A minibinder for an integron-associated effector binding protein domain

The target was the integron-associated effector binding protein domain-containing protein from an uncultured Acetatifactor sp.

Target sequence: MNYRIEEKDEIVLTGYKRHFTGTPAERFKQESDFYVSTRANQYILKGLAHDCDTQYSIMTNYSDDGYDFYIASKLDEWSSNNLDKELGADEAKRFETIMIPRQLYLICETERAKYPTMLFEDVRRKAVTEWLPSSDYQLANAPEVSITHWFFKRGNNDVNNSRYIELWIPIEKK

Starting binder sequence: MARRPIRSVREFLDDPHPLDQLPRYAPENLEDALRFLKDAFEENGGLPRAFLLIYAVAKVFGIDDYDEILDRAEEL

Predicted starting complex, target first:
């Protein structure tokens, strides 16, 4: 797998969160269940998104008992600032603004697959337990970002196999 | 004032507040709704708004599986 180091500017997203407590072994299932149980919110966000094929998830606000997990999209500037006008007040209050600060990242990607979520844990594990310890870098105390590249059918018969997850692990020099 | 039903994909795509239009989106049956959704996917600039239409179809027909609606429309 190819790793790259890039500094990314501030990113402003619109999304919704759940706090997860639990063991690392339960983490993937909890996040997956959160995706499945909140599809309505995801379809609303996709309808307003700048790029409807791109879906963000953010792990942040780490504590002894867990972390916050966001599902989010990047809306255009007007929509993100006028969500209540786009959706009406009832729907708009489901979502909040998330600001991810300027940050240096270790970036890696899953292979292209129909279900790239099945590959995600192994990619993250290799980056954190194999690449990072042998480098001049360490984990930074900052949000971790995942970007799922969905490809919805647009007359191309095999687009589902081109899906992948791009992982941004926050890092700093040791 | 009673709002007239939305009958064209162009009208839906141009609506500034499409979620407020759920009562106006009233095709006679699910098959017609899915065909309308497929037309929205194919219209220039329609793909993002088609996801809002999936939400609307789910609400009108009481369907909990949003991914099923998407899959069925893409199969047409």
């Amino acid at each position: 797998m190819n790793y790259r180091i890039e500094e990314k500017d501030e990113i402003v997203l619109t999304g919704y969160k759940r706090h997860f407590t639990g063991t690392p072994a339960e983490r993937f299932k909890q996040e997956s269940d959160f995706y499945v149980s909140t599809r309505a919110n995801q379809y609303i966000l996709k309808g307003l998104a700048h790029d409807c094929d791109t879906q963000y998830s953010i792990m942040t606000n780490y504590s002894d008992d867990g972390y916050d997990f966001y599902i989010a999209s990047k809306l255009d500037e007007w929509s993100s600032n006028n969500l209540d006008k786009e959706l009406g007040a009832d729907e708009a209050k489901r979502f909040e603004t998330i600001m991810i600060p300027r940050q240096l990242y270790l970036i890696c990607e899953t292979e292209r697959a129909k279900y790239p979520t099945m590959l995600f844990e192994d990619v993250r594990r290799k980056a954190v337990t194999e690449w990072l310890p042998s480098s001049d870098y360490q984990l930074a105390n900052a949000p971790e970002v995942s970007i799922t590249h969905w490809f919805f059918k647009r007359g191309n018969n095999d687009v589902n196999n081109s899906r992948y997850i791009e992982l941004w692990i926050p890092i700093e020099k040791k | 004032m009673a709002r007239r039903p939305i009958r064209s994909v162009r009208e839906f795509l141009d609506d500034p507040h499409p979620l407020d239009q759920l009562p106006r989106y009233a095709p006679e049956n699910l098959e017609d709704a899915l065909r309308f959704l497929k037309d929205a996917f194919e219209e220039n600039g329609g793909l993002p708004r088609a996801f809002l239409l999936i939400y609307a179809v789910a609400k009108v027909f009481g369907i909990d599986d949003y991914d099923e609606i998407l899959d069925r429309a893409e199969e047409l």

All structures and binding outcomes here were predicted from models of the binder with its target, and none was measured.

Variant 1. The first mutation was L to Y at position 52, in the binder's fourth helix, where leucine packed against target I44 and G47. The variant scored below the starting design, which remained the incumbent. It could not be docked with confidence. Glycine leaves a shallow space on a helix surface, and tyrosine was perhaps too long for it.

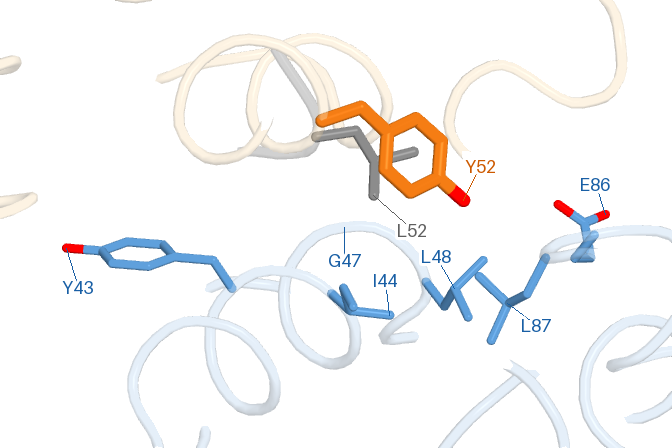
L to Y at position 52 near target I44 and G47, with the old side chain gray, the new one orange and target residues blue. Dashes in these pictures mark polar contacts in a single prediction; the text counts only contacts that most of the models share.

Variant 2. The same helix received F to W at position 51 and I to Q at position 54. F51 lay against target Y43, K46, C52 and F152, and I54 also touched Y43. Predicted binding was much weaker, and no reliable pose emerged. The larger ring, the added polarity or both may have disturbed this hydrophobic patch.

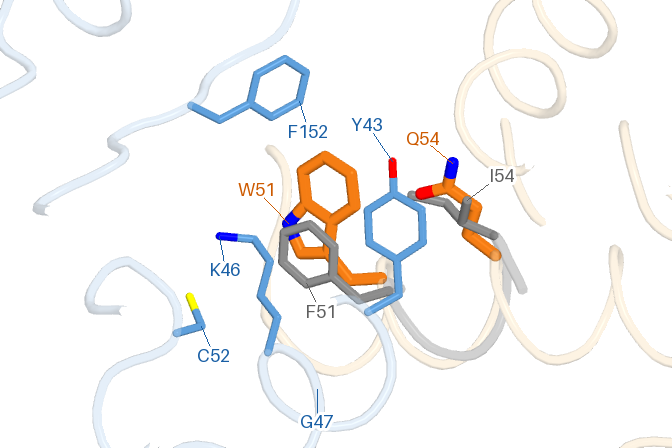
F to W at position 51 and I to Q at position 54, near target Y43 and F152.

Variant 3. F to Q at position 51 replaced the ring between target Y43, K46, C52 and F152 with an amide. This ranked worse than the incumbent, and the binder's placement was uncertain. Glutamine probably could not supply the flat, nonpolar surface those neighbors favored.

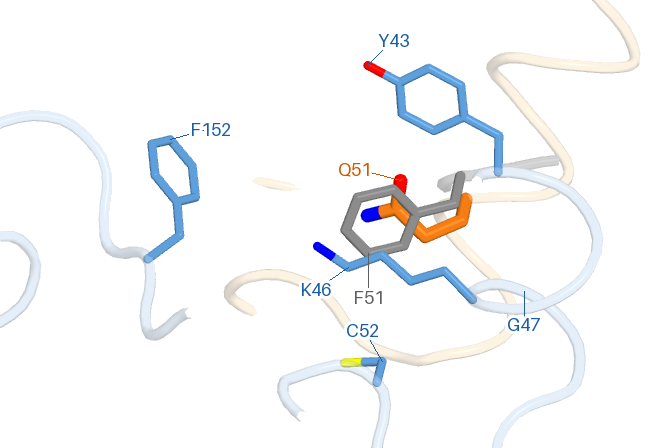
F to Q at position 51 among target Y43, K46, C52 and F152.

Variant 4. Y to K at position 55 came with D to R at position 67. Y55 packed against target A40 and I44 and hydrogen-bonded to E91. D67, in the fifth helix, formed a salt bridge with target R39 and a hydrogen bond with Y43. The pair was predicted to be severely damaging and gave no trustworthy complex. Repulsion from R39 and the loss of aromatic packing were both plausible causes.

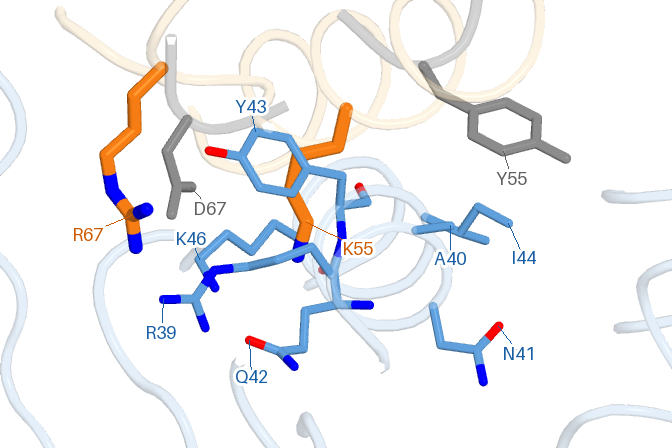
Y to K at position 55 and D to R at position 67, overlaid on the earlier pose near target R39, Y43 and I44.

Variant 5. The mutations were I to V at position 54, which touched target Y43, and Y to F at position 55, which contacted target A40, I44 and E91. They were predicted to be tolerated, ranking about level with the incumbent, and were not kept. V54 still reached Y43, and F55 packed against all three partners without the hydrogen bond. Nonpolar packing seemed to matter more here than the hydroxyl.

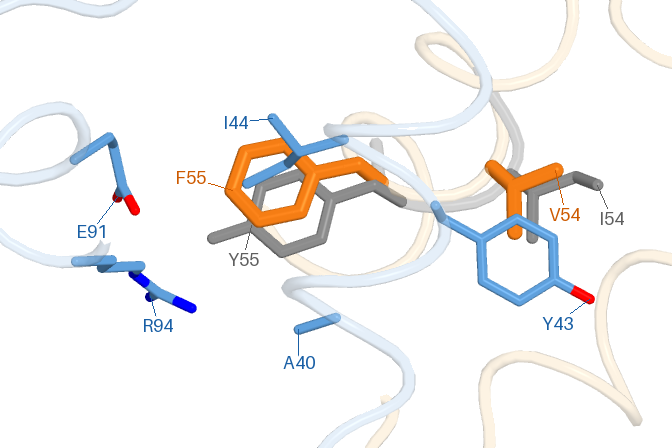
I to V at position 54 and Y to F at position 55, near target Y43, I44 and E91.

Variant 6. N to Q at position 44 altered a binder loop residue with no steady target contact, while E to L at position 74 altered one that rested against target K153. The variant scored above the incumbent and replaced it, carrying both mutations forward. Neither new side chain held a lasting contact, although binder Y55 gained packing against target E91. The contacts did not clearly explain the gain, and neither mutation could be credited alone.

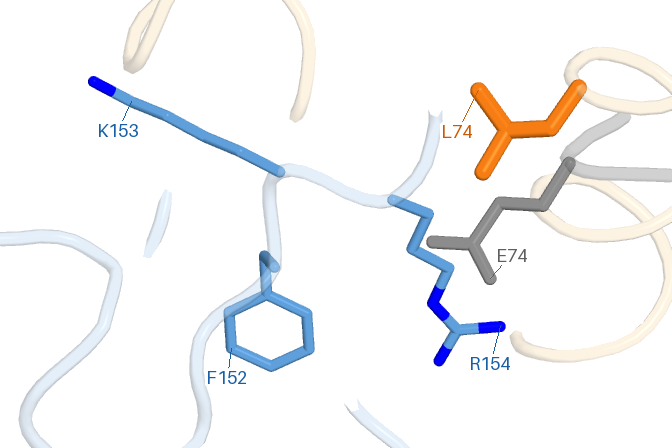
E to L at position 74 near target F152, K153 and R154.

Variant 7. G to N at position 46, a loop residue without stable target contacts, was paired with P to S at position 48. P48 began the fourth helix and sat against target G47 and C52. Predicted binding was weaker. N46 made no lasting contact, while S48 still touched G47 and hydrogen-bonded to the backbone of target K46, A49 and C52. Those bonds may not have made up for losing proline's rigidity or glycine's freedom to turn.

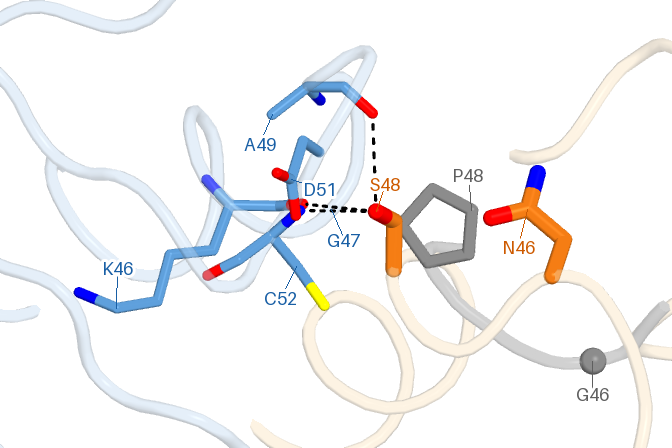
G to N at position 46 and P to S at position 48, near target K46, G47, A49 and C52.

Variant 8. Two loop residues changed, R to L at position 3 and L to P at position 47. Neither touched the target steadily in the incumbent, though L47 had met target C52 and R154 in the starting design. The variant ranked worse. The new residues also lacked steady contacts, leaving the drop unexplained, although a second proline beside binder P48 might have strained the loop.

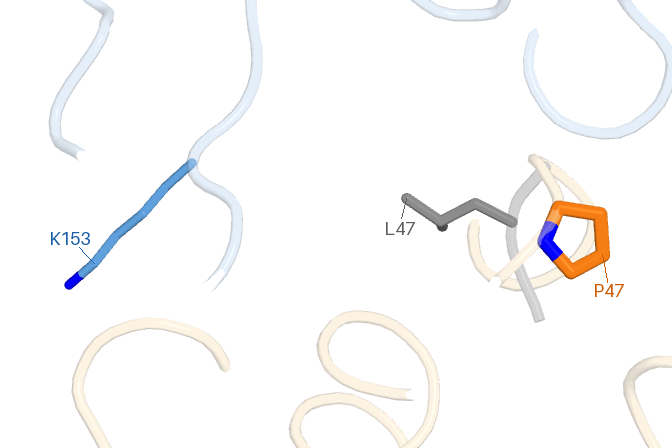
L to P at position 47 near target K153.

Variant 9. L to T at position 47, then without a steady partner, accompanied P to K at position 48, which packed against target G47 and C52. This scored below the incumbent. T47 only grazed C52, while K48 touched target G47, L48 and C52 and hydrogen-bonded to the A49 backbone. Binder L74 gained a backbone-mediated hydrogen bond with target R154, but binder R49 lost its salt bridge to target E86. That loss or a looser helix start may have outweighed the additions.

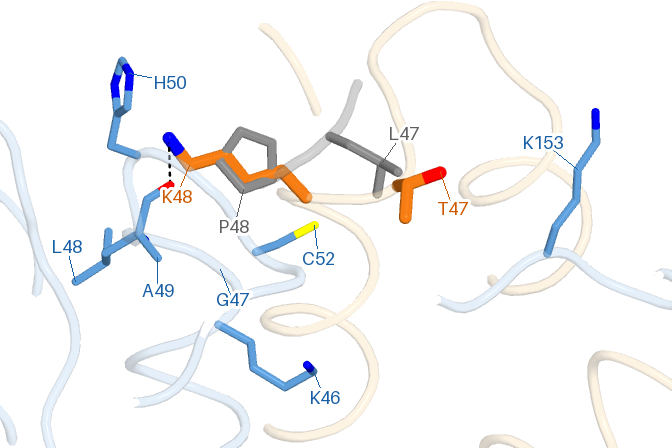
L to T at position 47 and P to K at position 48, near target G47, L48, A49 and C52.

Variant 10. F to M at position 51 put a flexible, nonpolar chain in place of the ring contacting target Y43, K46, C52 and F152. Predicted binding was far weaker, with no dependable pose. Hydrophobicity alone was apparently insufficient, suggesting that the ring's shape mattered.

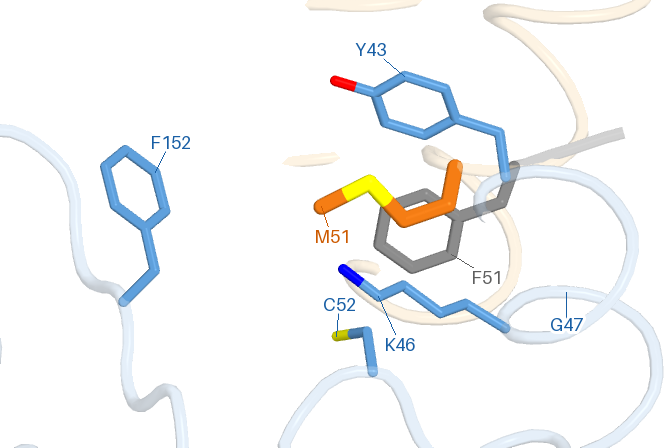
F to M at position 51 among target Y43, K46, C52 and F152.

Variant 11. L to Y at position 52 was combined with D to E at position 71. L52 now touched target I44, G47 and L48, whereas D71 had no regular partner. The variant ranked far worse and could not be placed reliably. Crowding by tyrosine would also fit variant 1, though the share due to E71 was unknown.

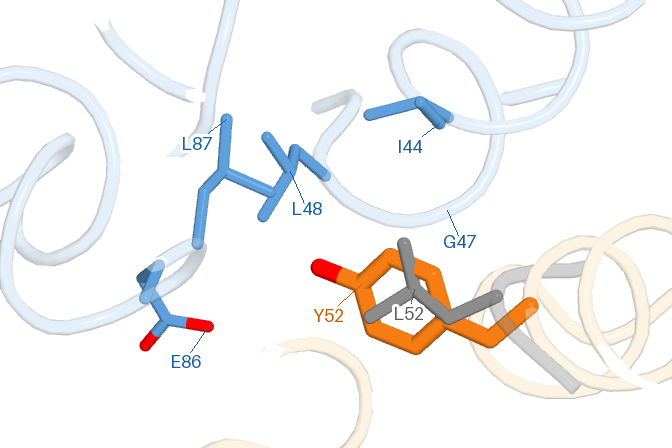
L to Y at position 52 near target I44, G47 and L48.

Variant 12. R to E at position 10, a first-helix site without steady target contact, joined F to H at position 51, the ring beside target Y43 and F152. The result scored far below the incumbent, and its pose was unresolved. Histidine may have been too small and polar, but the charge reversal could also have contributed.

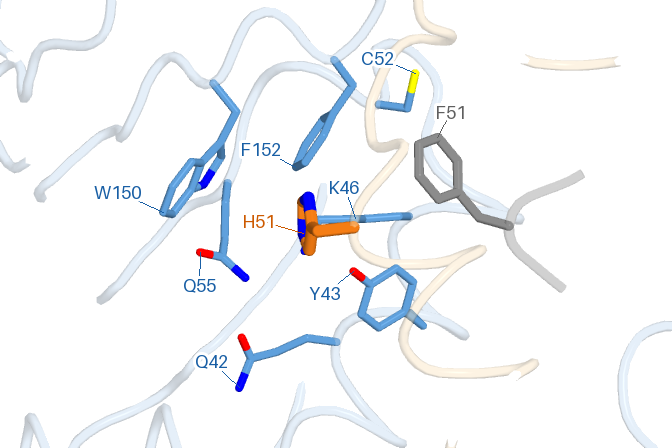
F to H at position 51, overlaid on the earlier pose near target Y43, K46 and F152.

Variant 13. F to K at position 51 introduced a charge where phenylalanine met target Y43, K46, C52 and F152. It was predicted to be highly damaging, and no convincing complex formed. Lysine lacked the ring and probably brought an unfavorable positive charge close to K46.

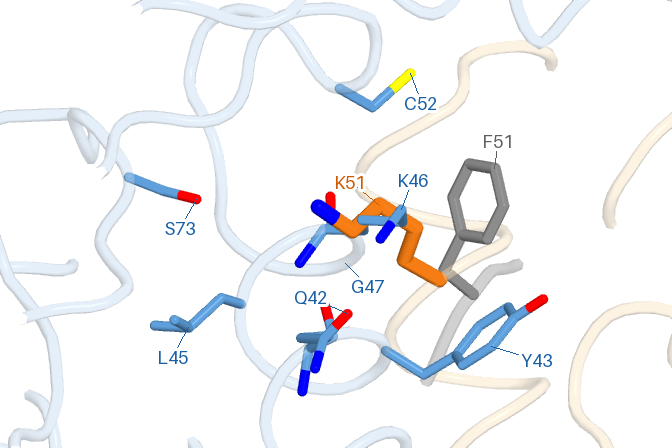
F to K at position 51, overlaid on the earlier pose near target Y43, K46 and C52.

Variant 14. The mutations were H to F at position 17 and R to Y at position 49. H17, in a loop, touched target K85 and hydrogen-bonded to its backbone, while R49 formed the salt bridge with target E86. The pair ranked much worse and left the binding mode uncertain. Losing the charge pair or adding a bulky ring to the loop could have been responsible.

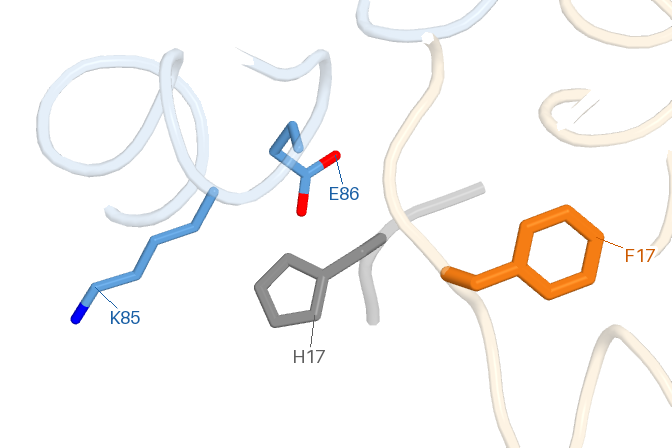
H to F at position 17, overlaid on the earlier pose near target K85 and E86.

Variant 15. H to I at position 17 replaced the loop residue that packed against and hydrogen-bonded to target K85. This was predicted to be strongly advantageous, and the variant became the incumbent. I17 itself only brushed target E86. However, binder L19 gained packing against target I44 and a backbone-to-backbone hydrogen bond with E86, and binder D20 formed another with target L87. Binder Y55 lost contact with target A40. Isoleucine probably helped indirectly, letting the neighboring backbone settle against the target.

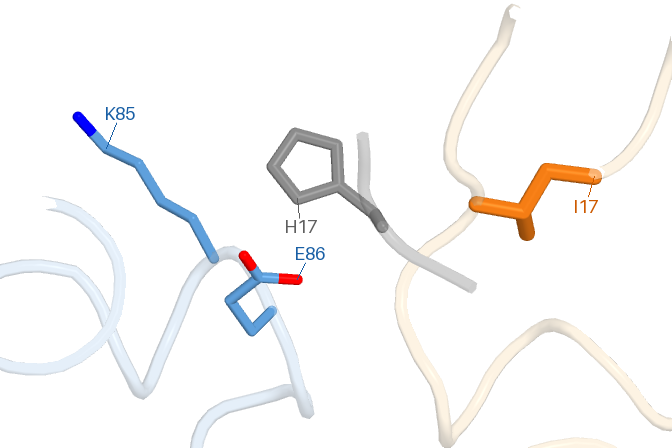
H to I at position 17 near target K85 and E86.

Variant 16. E to D at position 42, a third-helix residue with no stable target contact, came with L to P at position 47, which in this incumbent packed against target C52 and R154. Predicted binding was much weaker. D42 formed a salt bridge with R154, but P47 held no contact, and packing against target F152 passed from binder L70 to L74. As in variant 8, proline may have distorted the loop, here also costing leucine's packing.

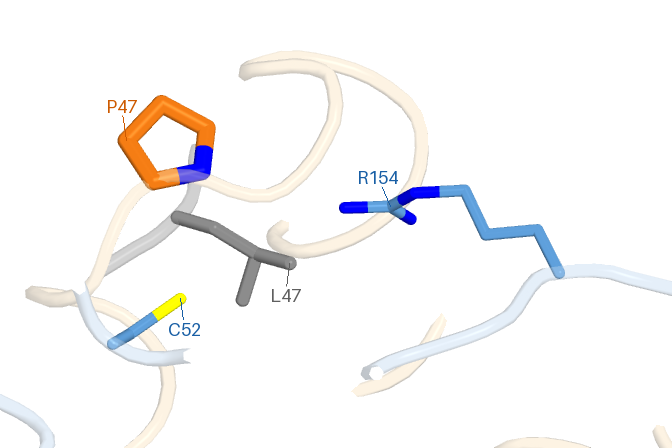
L to P at position 47 near target C52 and R154.

Variant 17. P to S at position 48 was tried alone, replacing the ring that rested on target G47 and C52. It scored far below the incumbent. S48 traded that packing for hydrogen bonds to the backbone of target K46, G47 and A49, and binder Y55 regained target A40. Together with variants 7 and 9, this suggested that proline's compact, rigid shape was worth more than extra hydrogen bonds.

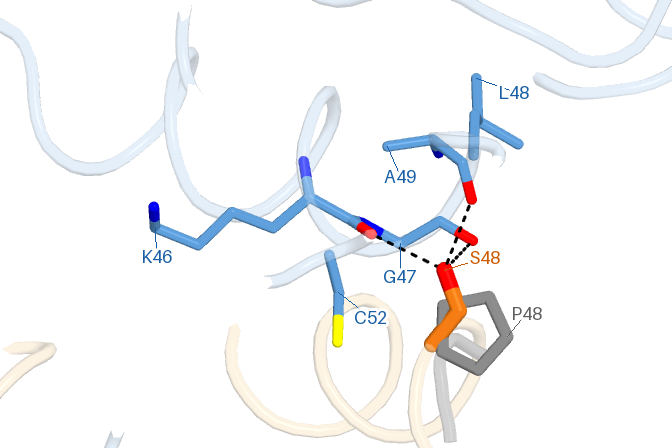
P to S at position 48 near target K46, G47, A49 and C52.

The best design overall was variant 15, which carried H to I at position 17, N to Q at position 44 and E to L at position 74. It ranked far better than the starting design, and its interface was modeled with confidence.

Final binder sequence: MARRPIRSVREFLDDPIPLDQLPRYAPENLEDALRFLKDAFEEQGGLPRAFLLIYAVAKVFGIDDYDEILDRALEL

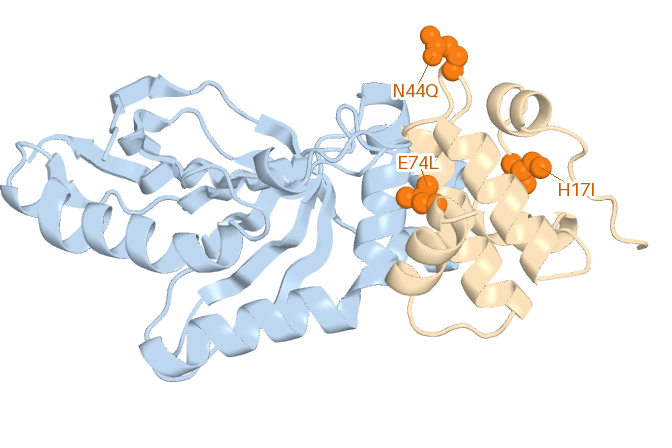
The final complex, with the target pale blue, the binder pale orange and side chains that differ from the start as orange spheres.

The predictions favored a nonpolar binder face against target Y43, I44, G47 and C52, built from proline at position 48, phenylalanine at 51 and leucine at 52. Binder position 54 accepted isoleucine or valine and position 55 tyrosine or phenylalanine, with the two substitutions tested together. Binder L47, Y66 and L70 extended the packing. At the edges, the favored design paired binder D67 with target R39 and binder R49 with target E86, though neither charge was tested alone. Isoleucine was preferred at position 17, apparently allowing the backbone of binder L19 and D20 to pair with target E86 and L87.

The predictions argued against every tested replacement of binder F51 or P48 and against tyrosine at position 52. With less certainty, they also disfavored proline at 47 and removing either salt bridge. New polar contacts did not make up for lost packing in these models.